Designing a minibinder for a DUF1330 domain-containing protein

How can a binder cover small nonpolar patches while also satisfying the charged and polar groups around them? That is the problem posed by this site on a DUF1330 domain-containing protein from Actinomycetes, where alanine, leucine, valine and proline lie among arginine, aspartate, threonine and glutamine. All structures and outcomes here are computed, and none has been checked by experiment.

Target sequence: MAVDPRGADLARLTEEDPGGPVVMLNLLRFAPDGRSSYEEYSRRAAAFLKRYGGELLYAGDGGTPLVAEDGQAWDAVLLVRYPDRAAFSRMVADPEYQEITGLRSRALAEAVLQPTSPWSPVVNGDHEVRTVSASCEPDHQ

Starting binder, 94 residues: MTKLDRKYGKIAAKAFTELSNDFLNGIDEKTFKKKYKEAYKLAKKVEGNRELFDAFIDGFLYLILSFKRGDNKDPDVEKQLKKIIKKLERIIAQ

The predicted pose of the binder on its target:
Amino acid sequence: MAVDPRGADLARLTEEDPGGPVVMLNLLRFAPDGRSSYEEYSRRAAAFLKRYGGELLYAGDGGTPLVAEDGQAWDAVLLVRYPDRAAFSRMVADPEYQEITGLRSRALAEAVLQPTSPWSPVVNGDHEVRTVSASCEPDHQ
Amino acid sequence: MTKLDRKYGKIAAKAFTELSNDFLNGIDEKTFKKKYKEAYKLAKKVEGNRELFDAFIDGFLYLILSFKRGDNKDPDVEKQLKKIIKKLERIIAQ
């Protein structure tokens, strides 16, 4: 199963860019003993998130889903926001970041990395937040 | 585009093209990583030109991920790298 993006998939990320912030949904299934490798990757990746304007919005343990088809259970879920899709691409292209990607790849048996475009944010249209708040307002607590 | 962006864009595009050709002909990982870092550093000099720098980033991503898969003998990969190089040259010539 693929756990890393391919070049063609990243080219499509740019071609399909609607503009504005991107929130990357990470759905992770760990390889055996992979949690510690992912935690180490996460510690090292924090500097790159800061460098490219990325922000961890949410990270949590998964488990047995309430509603799902077979194979749709995940050990962890993360949401990471970047200012735009280009910022994500620049981080991934950074040769220093590429030095730590092995920690992520070895940690995971399966992953989904899904770009999403946030619905209209509170910042620019307070009224729109109420109609879509169930899906768009992750916050630091 | 500034005169400096065009100058460094040409230098970076040459480095990217050379690395792409090295990859297509077969290159060891140590040499690839060294040349990738060098070409990337050159492209960073034009990061103020969003169109050009984003085109470089797309190219670098395609190249490094193709290298990781070992796709150097895939004719579709060669075709795509040539497209990327032509796009870089077109933007630089604007």

The binder works mainly through helix 3, whose Ile57, Leu61 and Leu65 lie against the target, flanked by polar contacts from Asp54, Asp58 and Lys68. Helix 2 covers target Pro95. Each mutant is made from, and compared with, the best design so far, called the working design.

Problem: Before Y40L, R50W, D58P and K68R go on the order sheet, are they predicted to hurt binding?

Solution: Yes, predicted binding suffers badly. In the working design, binder Tyr40 covers target Ala93 to Pro95, Arg50 pairs with target Asp84, Asp58 hydrogen-bonds to target Thr14, and Lys68 to target Gln98 and Thr101. The mutant cannot be placed reliably. Proline may disrupt helix 3, but no single mutation can be blamed.

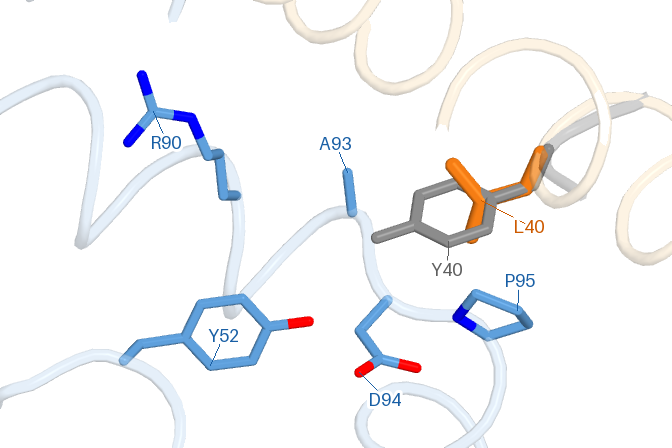
Y40L overlaid on the earlier pose near target Ala93 and Pro95, with the old side chain gray, the new one orange and target residues blue. Dashes in these pictures mark polar contacts in a single prediction; the text follows the consensus of the predictions, so the two can differ.

Problem: Could Y40H, D71E and Q80E cost the binder some of its grip?

Solution: No, the modelled grip tightens, and this becomes the working design. On helix 2, His40 keeps tyrosine's contact with target Pro95 but leaves Ala93 and Asp94. Binder positions 71, in a loop, and 80, on helix 4, make no lasting contact before or after. The contacts do not explain the gain.

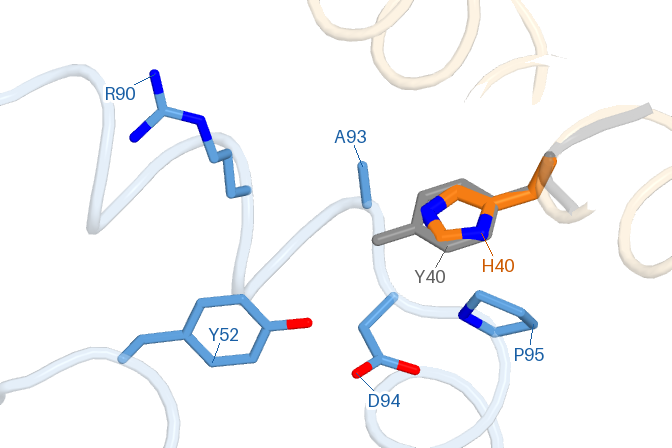
Y40H beside target Ala93, Asp94 and Pro95.

Problem: How would you characterise the binding outcome of F53Q?

Solution: Predicted binding is impaired. Phe53 on helix 3 rests against target Arg90, which glutamine hardly reaches. At this stage, a flat ring probably supports the long arginine side chain better than a flexible amide does.

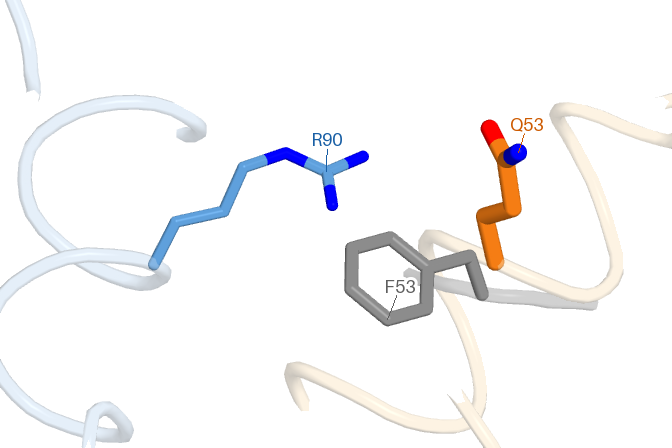
F53Q beside target Arg90.

Problem: Before ordering I57W, I64V and R69F, should we expect them to hurt binding?

Solution: Yes, computed binding suffers greatly. On helix 3, Trp57 loses isoleucine's contact with target Ser89, Val64 still meets target Gln98, and Phe69 replaces a hydrogen bond to target Asp4's backbone with packing. Despite new salt bridges elsewhere, hydrogen bonds to target Thr14 and Gln98 disappear. The bulky tryptophan may be shifting the helix.

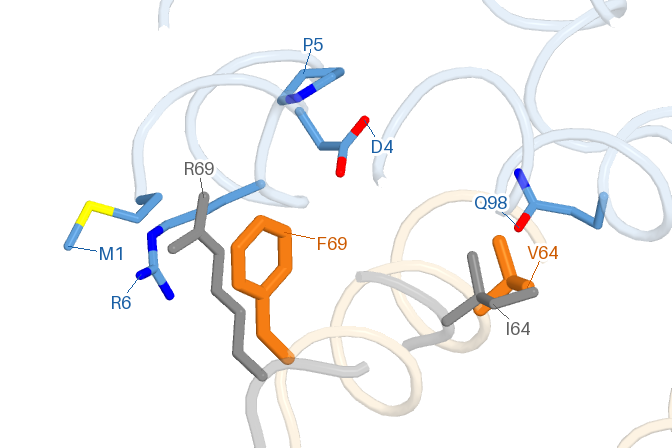
R69F and I64V with target Asp4, Pro5, Arg6 and Gln98.

Problem: Could F53M, D54N and I57K loosen the binder's hold?

Solution: Yes, the predicted hold is far weaker, with no dependable binding arrangement. All three original helix 3 residues contact target Arg90. Removing binder Asp54's negative charge while adding a lysine plausibly turns attraction to that arginine into repulsion.

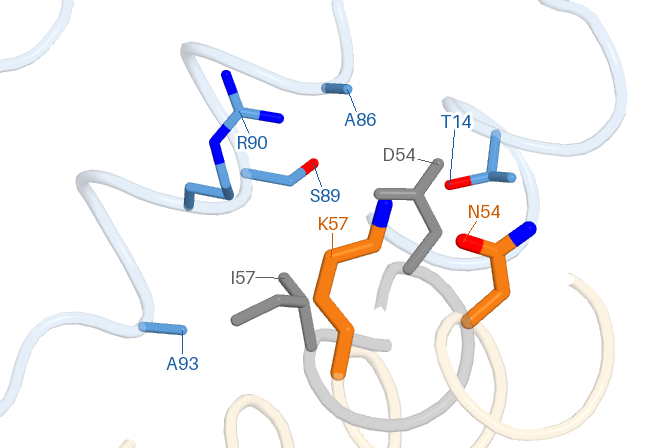
I57K and D54N with target Ser89, Arg90 and Ala93.

Problem: What is the binding outcome of K37L, H40L and K68I?

Solution: Modelled binding is severely impaired. Binder Lys37 and His40 normally cover target Pro95, and Lys68 donates hydrogen bonds to target Gln98 and Thr101, which isoleucine cannot do. No trustworthy pose emerges, so the cause stays open, although both mutants carrying Leu40 fare badly.

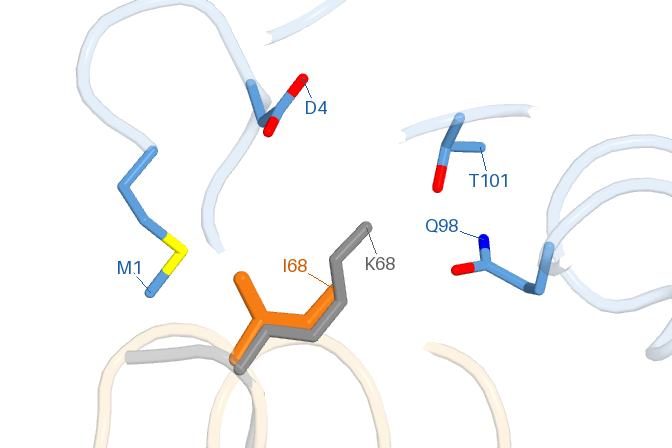
K68I overlaid on the earlier pose near target Gln98 and Thr101.

Problem: Before L65Y goes on order, is it expected to hurt binding?

Solution: No, it is predicted to help, and it joins the working design. Leu65 on helix 3 touches target Arg6, Gly7 and Leu10. Tyrosine keeps target Leu10, reaches Pro5 and Val92, and hydrogen-bonds to Gln98. A nonpolar ring tipped with a hydroxyl appears well matched to this mixed surface.

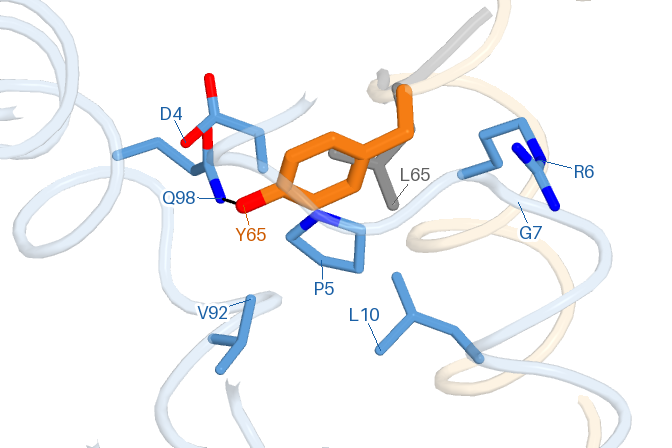
L65Y among target Pro5, Leu10, Val92 and Gln98.

Problem: Might R50E, I57L, F60I and R69Y cost some grip?

Solution: No, the computed grip stays about the same, and the working design stands. On helix 3, Glu50 turns a like-charge encounter with target Arg90 into a salt bridge, while Tyr69 keeps a bond to target Asp4's backbone and reaches Ala2. However, Leu57 loses target Ser89, position 60 loses its faint contact, and binder Tyr36 loses its hydrogen bond. Gains and losses may cancel.

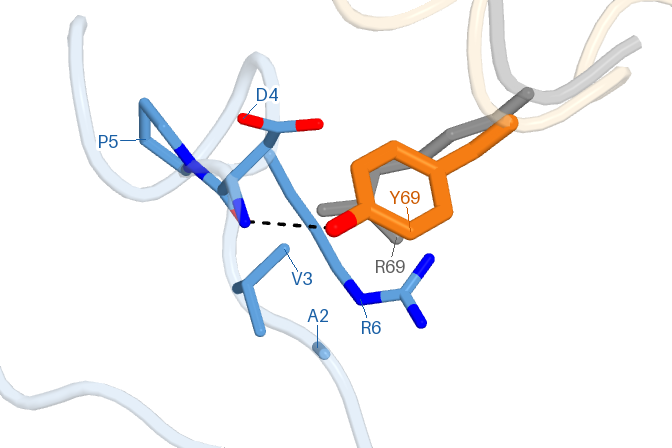
R69Y beside target Ala2, Asp4 and Arg6.

Problem: How would you describe binding after I57Y, Y62L and Y65D?

Solution: It is predicted to be much weaker. On helix 3, Asp65 pairs with target Arg6 but abandons tyrosine's contacts. Tyr57 loses target Ser89, and Leu62 only grazes target Gly7. Binder Asp54 and Asp58 also lose their partners. Lost packing at 65 and crowding at 57 could both contribute.

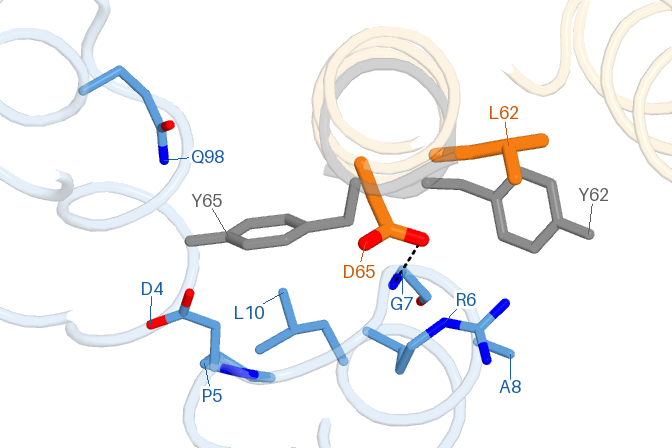
Y65D and Y62L with target Arg6, Gly7, Leu10 and Gln98.

Problem: Before ordering R50E alone, should we expect binding to suffer?

Solution: No, it is essentially neutral in the prediction and is not kept. The binder sheds a positive charge near target Arg90, but this time the glutamate scarcely reaches that residue. Charge here seems to matter little.

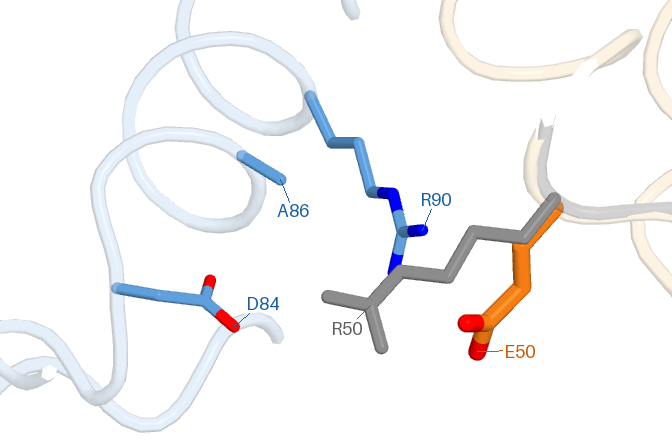
R50E near target Asp84, Ala86 and Arg90.

Problem: Could E89K weaken the binder's grip?

Solution: No, the modelled grip is much as before, so the working design stays. Neither side chain at this helix 4 position steadily contacts the target, which probably explains why charge reversal is tolerated.

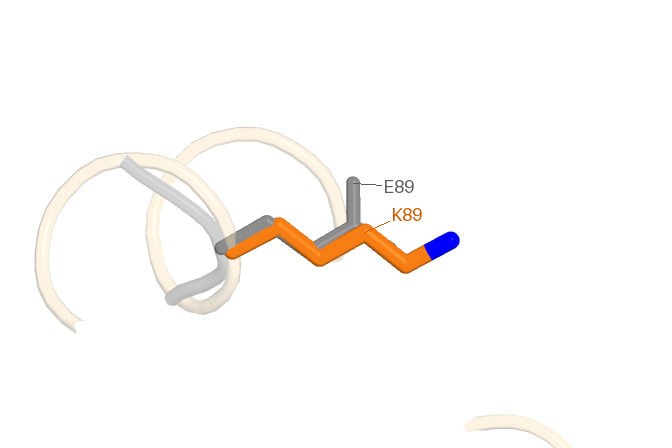
E89K, with no target residue close enough to draw.

Problem: How would you characterise the outcome of I11K, T31D, G59A and L61A?

Solution: Predicted binding improves, and all four enter the working design. Ala61 keeps target Leu10 but gives up Ser89, Val92 and Ala93. Binder positions 11, 31 and 59, on helices 1, 2 and 3, make no steady contact. Elsewhere, packing is gained on target Asp4, Ala11 and Ala93, though binder Phe53 slips away from target Arg90. A smaller residue 61 may let the helix settle, and Ala59 may stiffen it, but neither is tested alone.

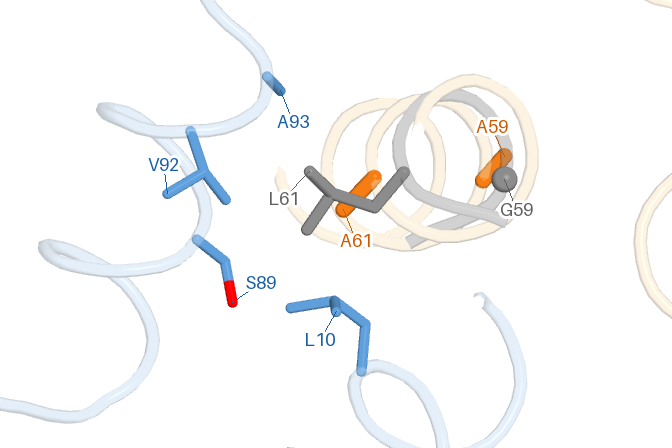
L61A and G59A with target Leu10, Ser89, Val92 and Ala93.

Problem: Before Y36F, F53Y and K68G are ordered, are they predicted to do harm?

Solution: No, the computed effect is about neutral, and they are not adopted. Phe36 on helix 2 still covers target Pro95 but lacks the hydroxyl that bonds to Ala93's backbone. Tyr53, like its predecessor, only brushes target Arg90, and Gly68 loses the bonds to target Gln98 and Thr101. These hydrogen bonds appear dispensable here.

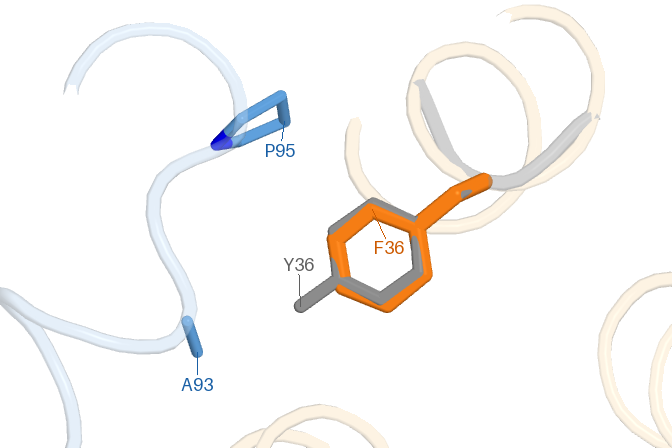
Y36F beside target Ala93 and Pro95.

Problem: Could Y62F cost the binder some hold?

Solution: No, the predicted hold is about the same, and the working design keeps Tyr62. On helix 3, phenylalanine still lies against target Gly7 and Ala8, though it loses Ala11. The hydroxyl seems to add little.

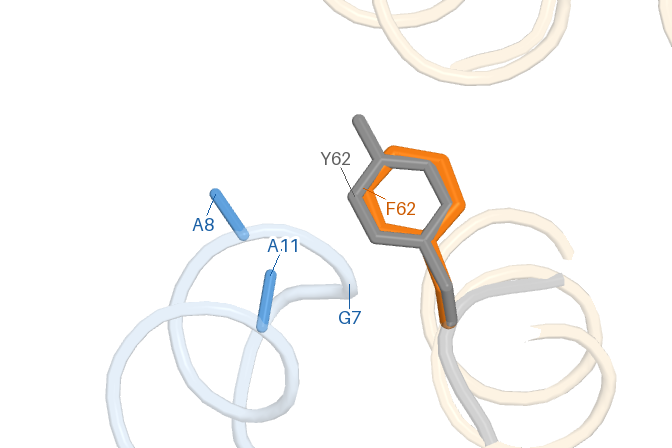
Y62F beside target Gly7, Ala8 and Ala11.

Problem: What happens to binding with I57S, I64A and R69A?

Solution: Modelled binding is essentially unchanged, and the working design remains. On helix 3, Ser57 keeps target Ser89 and Arg90, Ala64 keeps target Gln98, and Ala69 loses nearly all contact with target Asp4 to Arg6. New contacts may compensate, including binder Phe53 on target Arg90 and a hydrogen bond from binder Asp58 to target Ser89.

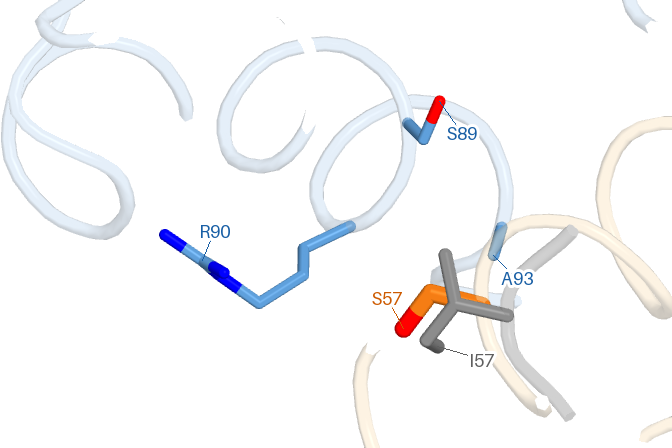
I57S beside target Ser89, Arg90 and Ala93.

Problem: Before A61L, Y62N and K68H go on the order sheet, should we expect them to hurt?

Solution: Yes, predicted binding suffers. On helix 3, Leu61 regains target Ser89, Val92 and Ala93, Asn62 loses target Ala8 and Ala11, and His68 bonds to target Gln98 but not Thr101. Since glycine is tolerated at 68, renewed bulk at 61 or the missing ring at 62 seems the likelier cause.

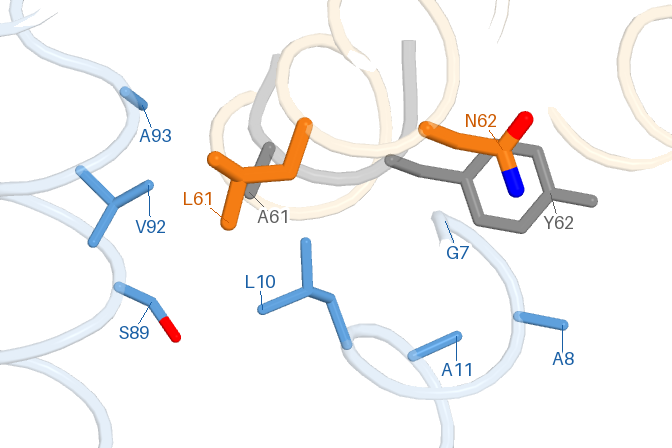
A61L and Y62N with target Gly7, Ala8, Leu10, Ala11 and Val92.

The best design carries I11K, T31D, Y40H, G59A, L61A, L65Y, D71E and Q80E. Its interface is confidently modelled, and its predicted binding is far better than the starting binder's.

Final sequence: MTKLDRKYGKKAAKAFTELSNDFLNGIDEKDFKKKYKEAHKLAKKVEGNRELFDAFIDAFAYLIYSFKRGENKDPDVEKELKKIIKKLERIIAQ

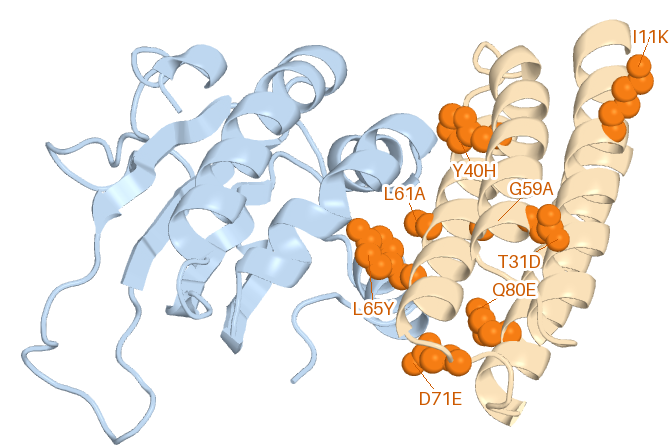
The final complex, with the target pale blue, the binder pale orange and side chains that differ from the start as orange spheres.

The predictions favor an interface carried by binder helix 3. The clearest preference is tyrosine at 65, spanning target Pro5, Leu10 and Val92 and bonding to Gln98. Less directly, they favor alanine at 61, an aromatic ring at 62, Asp54 opposite target Arg90, and Asp58 beside target Thr14. Binder position 53 does better with phenylalanine than glutamine, and on helix 2, His40 and a ring at 36 cover target Pro95. Binder positions 50, 64, 68 and 69 accept some substitutions.

The choices to avoid are a large aromatic or lysine at 57, proline at 58, aspartate at 65 and leucine at 40. Each occurs only alongside other mutations, so these warnings are inferences from mutants predicted to bind poorly.